# Side-chain changes in a minibinder against RelE

The target is the addiction module toxin RelE from Morganellaceae.

Target sequence: MIEIFFHPSANSEVDGLSEELQGKFYALIDTLSDKQHDLREPHCKLLEKRNKIFELRTSDVDNIARATWCYGEEQNTIYMLSFFIKKSQKTDVRDKQTAINRKKDMIKMHERGDLK

Starting binder sequence: MSDEEKTSLISEEDKEWVRRQAKRRYLELLVKYGETTSEEEMKEMVKEAIKEVIKAAGLEGIAKVLERELNEKYNRLLEEWYKARQ

All structures and binding effects described here are computed predictions that would need testing by experiment.

## 1. E13T and R24L

With E13T and R24L together, the modelled interface deteriorated sharply. In the starting binder's helix 2, E13 formed a salt bridge with target K116, while R24 lay against target F6 and Y26 and hydrogen-bonded to target N11. The variant could not be placed reliably on RelE, and the effects of the two changes could not be separated.

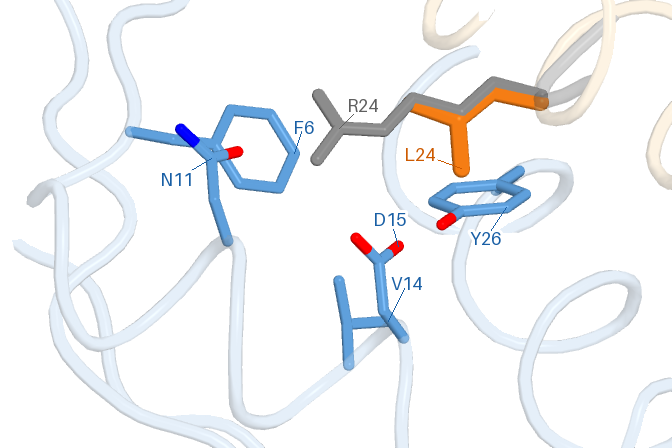
R24L overlaid on the earlier pose, with the old side chain gray, the new one orange and target residues, including F6, N11 and Y26, blue. Each close-up shows one of several predicted models, with close polar atoms joined by dashes; only those that persist from model to model count as bonds in the text.

## 2. L27A

L27A caused a large deterioration in the modelled interface. Binder L27, also on helix 2, had nestled against target E19, Q22 and Y26. Alanine probably left that space unfilled, and no dependable binding arrangement emerged.

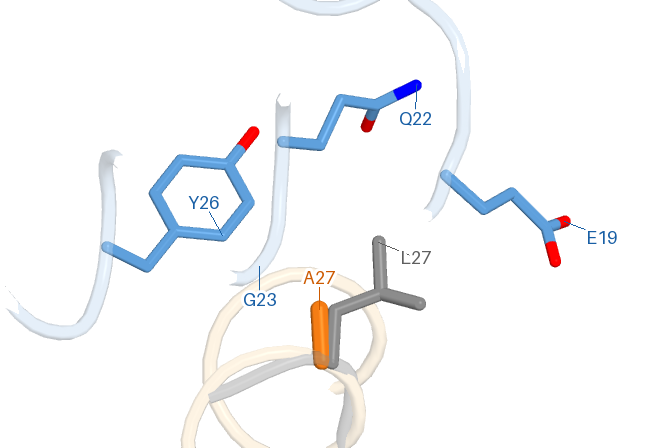
L27A overlaid on the earlier pose, beside target E19, Q22 and Y26.

## 3. K32Y

The modelled interface deteriorated with K32Y. Tyrosine kept the lysine's contact with target A27 but, being neutral, gave up its salt bridge to target D30. Elsewhere, binder R20 gained a salt bridge to target D15, while binder R24 lost its contacts with target F6 and N11. Either the missing charge or those more distant losses could have been responsible.

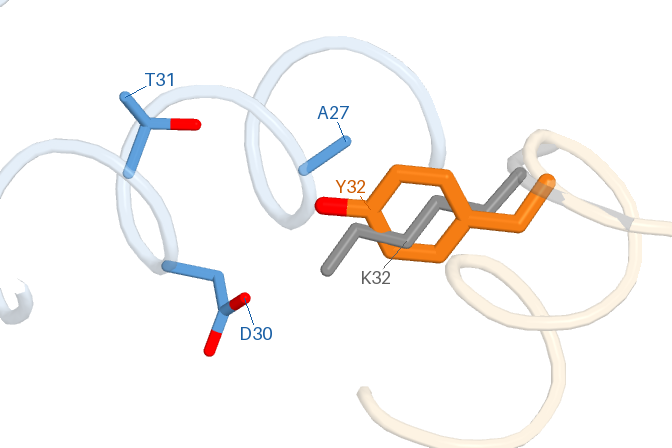
K32Y with target A27, D30 and T31.

## 4. R24Y

After R24Y, the modelled interface deteriorated severely. An aromatic ring might seem a natural partner for target F6 and Y26, yet the variant had no convincing placement. Arginine's flexible stem and polar tip may have been needed to touch those rings while also reaching target N11.

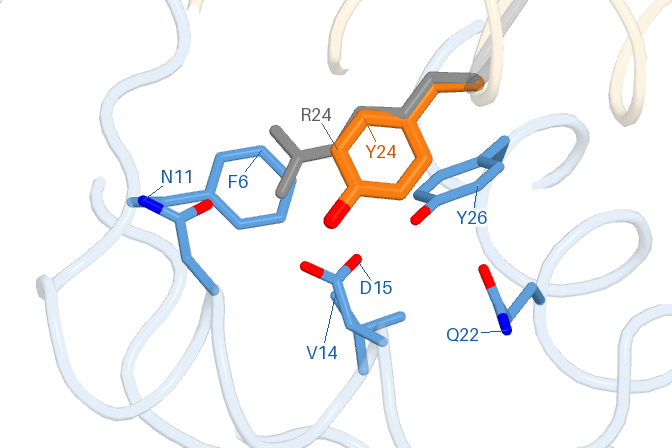
R24Y overlaid on the earlier pose, near target F6, N11 and Y26.

## 5. E28Q

E28Q left the modelled interface essentially unchanged. Binder E28 had touched target Y26, A27 and D30, placing its negative charge near that of D30. Glutamine kept those contacts, removed the charge and added a hydrogen bond to the backbone of target Y26. The contacts did not explain why this brought no gain, and the starting binder remained the best design so far.

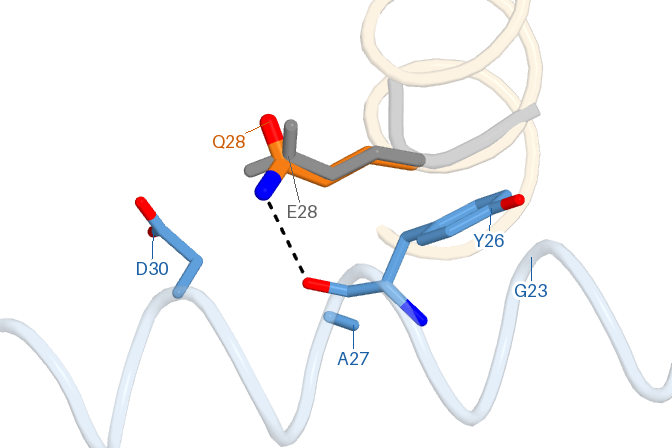
E28Q with target Y26, A27 and D30.

## 6. R24E

R24E made the modelled interface deteriorate greatly. Glutamate shortened the side chain and reversed its charge where arginine had met target F6, N11 and Y26, and no reliable pose resulted. Since neutral tyrosine also fared badly, the loss of arginine probably mattered more than the added acid.

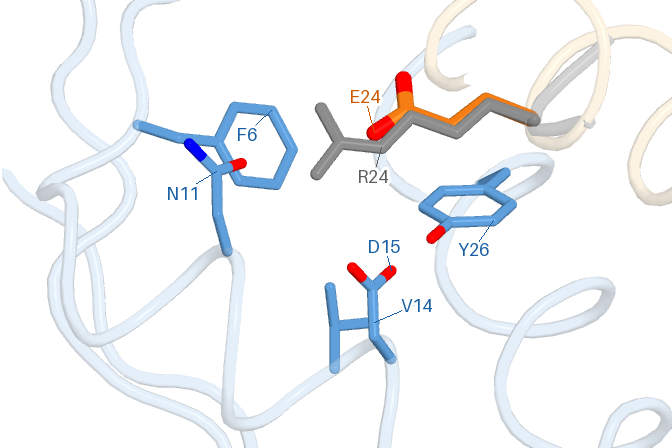
R24E overlaid on the earlier pose, near target F6, N11 and Y26.

## 7. L27V

The modelled interface deteriorated markedly with L27V. Valine is hydrophobic like leucine, but it is shorter and branches next to the backbone, which suits helices less well. It may have been unable to span target E19, Q22 and Y26, although the binder's placement was too uncertain to show this.

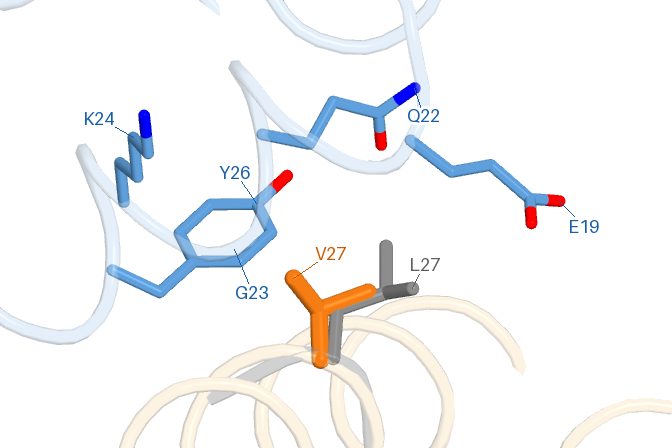
L27V overlaid on the earlier pose, beside target E19, Q22 and Y26.

## 8. R20H and R24Q

Combining R20H with R24Q brought a steep deterioration of the modelled interface. Both binder arginines, a helical turn apart, had contacted target N11. Their replacements were polar but shorter and largely uncharged, and gave no trustworthy pose. Earlier variants suggested that losing R24 could have been enough, so the effect of R20H remained unknown.

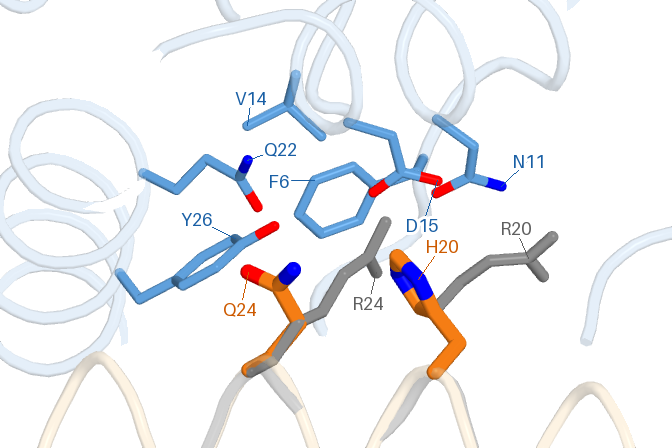
R20H and R24Q overlaid on the earlier pose, near target F6, N11, D15 and Y26.

## 9. D14E and K32I

When D14E and K32I were made together, the modelled interface deteriorated. Binder D14 and K32 had formed salt bridges with target K116 and D30, respectively. Glutamate kept its charge on a longer arm, whereas isoleucine had none to offer. With the pose uncertain, neither change could be singled out.

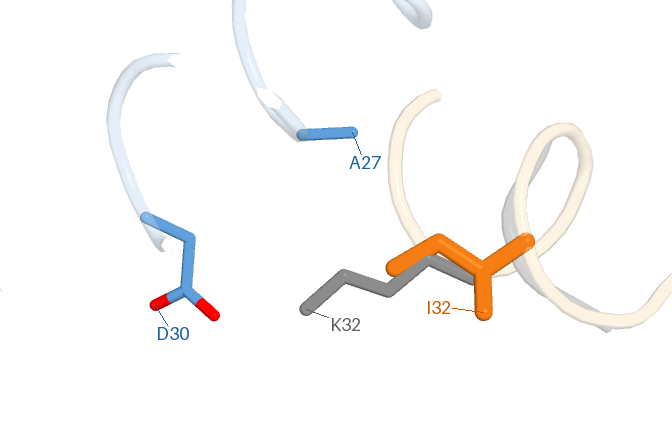
K32I with target A27 and D30.

## 10. E28W

A large deterioration of the modelled interface followed E28W. Tryptophan removed the negative charge near target D30, but the variant had no credible bound arrangement. Since glutamine had been tolerated, the likely problem was fitting a bulky ring against target Y26 and A27.

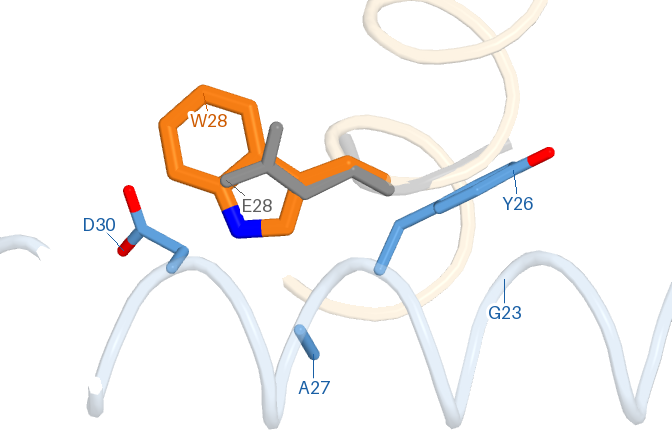
E28W with target Y26, A27 and D30.

## 11. E28A

With E28A, the modelled interface improved. Alanine still touched target Y26 but gave up glutamate's contacts with target A27 and D30, along with the pairing of like charges. Neutralizing this position had not been enough with glutamine or tryptophan, so alanine's small size and preference for helices probably contributed. This variant became the best design so far, and E28A was carried forward.

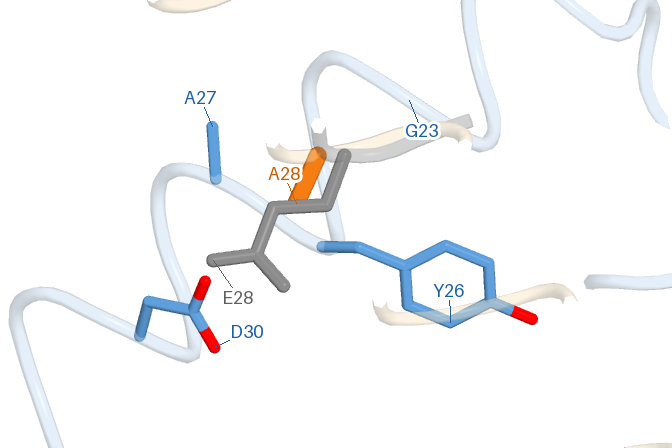
E28A with target Y26, A27 and D30.

## 12. R24G

Adding R24G made the modelled interface deteriorate sharply. In the best design so far, binder R24 rested only against target Y26, yet removing its side chain left no reliable pose. Glycine could not supply that packing and may also have loosened helix 2.

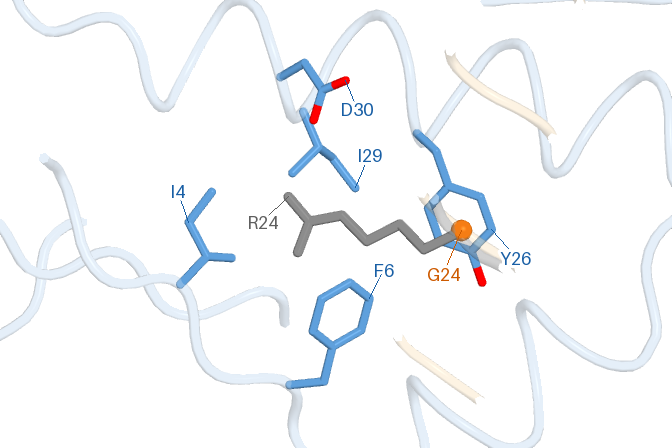
R24G overlaid on the earlier pose, near target F6, Y26 and D30.

## 13. L27P

The modelled interface deteriorated severely with L27P. Binder L27 had been lying against target Q22 and Y26, and the variant could not be positioned with confidence. Proline lacks the backbone hydrogen that a helix needs, so it probably distorted helix 2 besides removing leucine's packing.

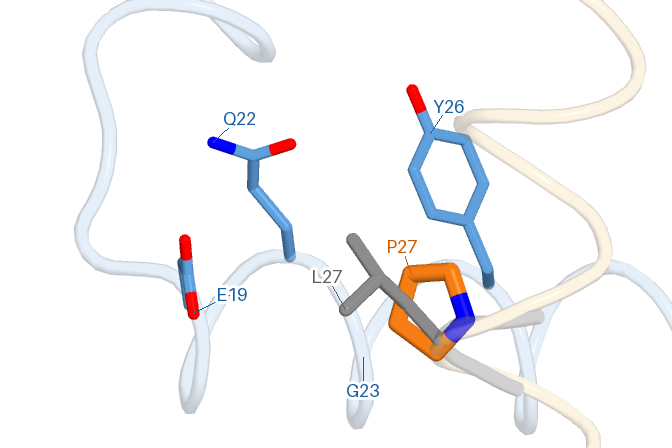
L27P with target E19, Q22 and Y26.

## 14. E13D and E41G

Together, E13D and E41G improved the modelled interface. Binder E13 had by now only grazed target K116, and D13 made no lasting target contact. Position 41, on binder helix 3, made none before or after. Elsewhere, binder R25 gained a salt bridge to target D30, while binder D14 lost its bridge to target K116.

The benefit may therefore have been indirect, and it could not be assigned to either change. Both joined E28A in the best design so far.

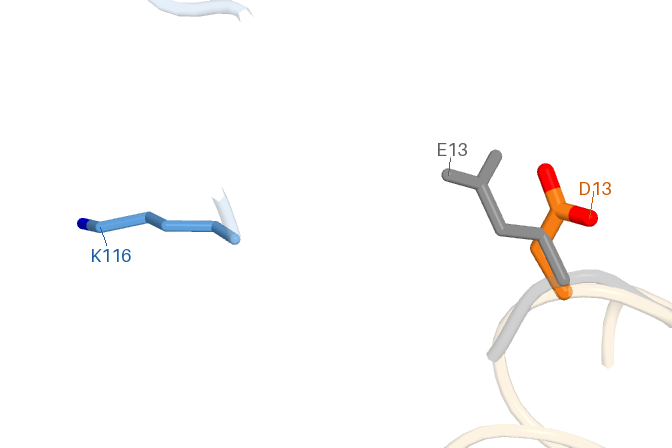
E13D with target K116.

## 15. L77R

L77R brought an improvement in the modelled interface. Leucine at this position on binder helix 4 had made no persistent contact with RelE, whereas arginine formed a salt bridge with target E19. Its length and positive charge apparently supplied an attachment point outside helix 2. The change was kept in the best design so far.

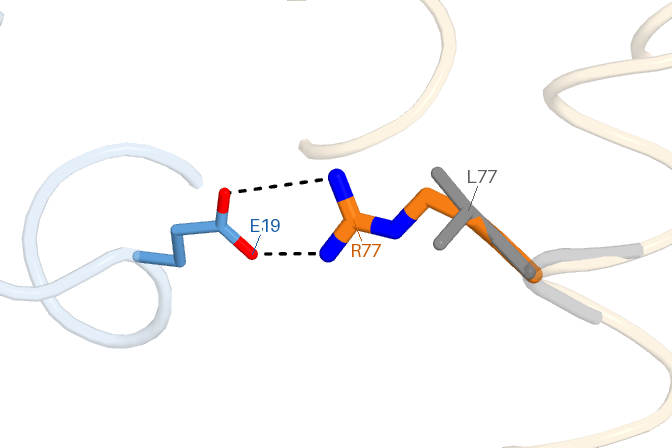
L77R with target E19.

## 16. A28S and K32Y

With A28S and K32Y, the modelled interface deteriorated. Serine stayed against target Y26 and hydrogen-bonded to target D30. Tyrosine touched target A27 and hydrogen-bonded to its backbone and to target T31, but lysine's salt bridge to D30 was gone. Binder V31 gained contact with target A27, and binder R24 paired with target D30 while leaving target F6 and N11.

K32Y alone had caused the same losses, suggesting that they outweighed the new bonds, although serine's share was unresolved.

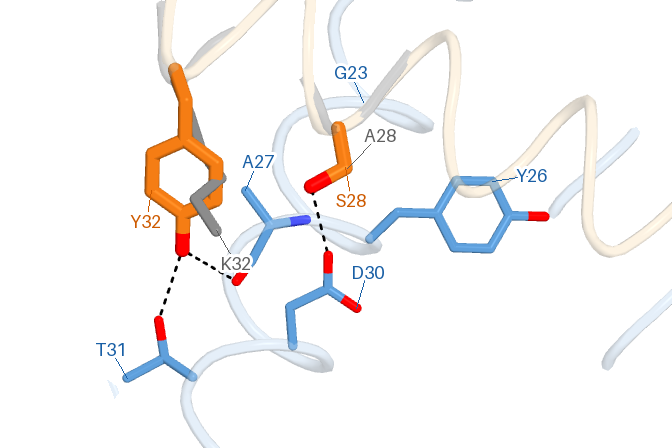
A28S and K32Y with target Y26, A27, D30 and T31.

## 17. L27R

L27R led to a large deterioration of the modelled interface. Arginine might have been expected to pair with target E19, but no dependable pose emerged. Leucine's compact hydrophobic shape probably fitted against target E19, Q22 and Y26 in a way that a long, charged side chain could not.

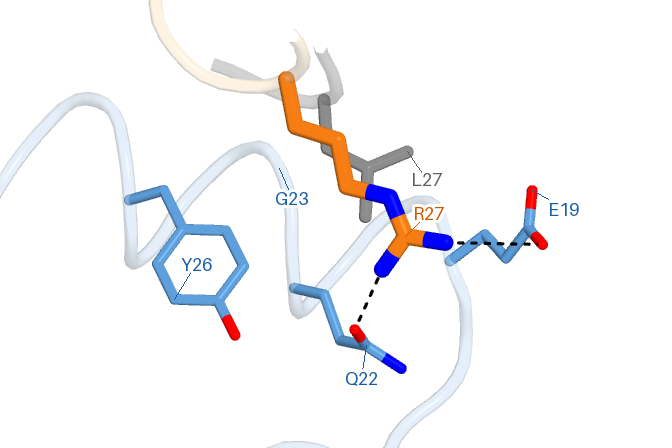
L27R with target E19, Q22 and Y26.

## The best design and what the predictions favor

The best design overall was variant 15, which carried E13D, E28A, E41G and L77R. Its modelled interface was confidently predicted and greatly improved over the start.

Final binder sequence: MSDEEKTSLISEDDKEWVRRQAKRRYLALLVKYGETTSEEGMKEMVKEAIKEVIKAAGLEGIAKVLERELNEKYNRRLEEWYKARQ

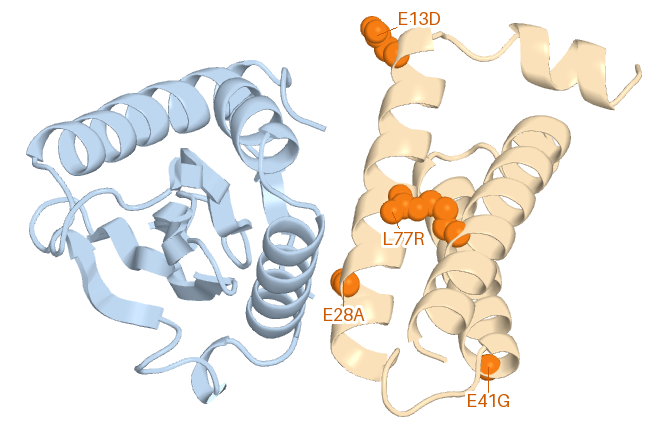
The final complex, with the target pale blue, the binder pale orange and side chains that differ from the start as orange spheres.

Binder helix 2 carried most of this interface, and the predictions favor keeping its arginine at 24 and leucine at 27. In the final model, R24 lay against target F6 and Y26 and hydrogen-bonded to target N11 and Y26, while L27 fitted against target E19, Q22 and Y26. Every variant that replaced either fared far worse. Further packing came from binder W17 against target K116 and binder V31 against target G23 and K24, though neither was varied.

Around this core, the predictions favor complementary charges. Binder R20 paired with target D15, binder R25 and K32 with target D30, binder R77 with target E19, and binder D14 once again with target K116. Among these, single changes supported only K32 and R77.

At binder position 28, the predictions favor a small alanine against target Y26. They argue against a bulky ring there, against shorter, charged or helix-breaking residues at 27, and against trading the positive charge at 32 for extra hydrogen bonds.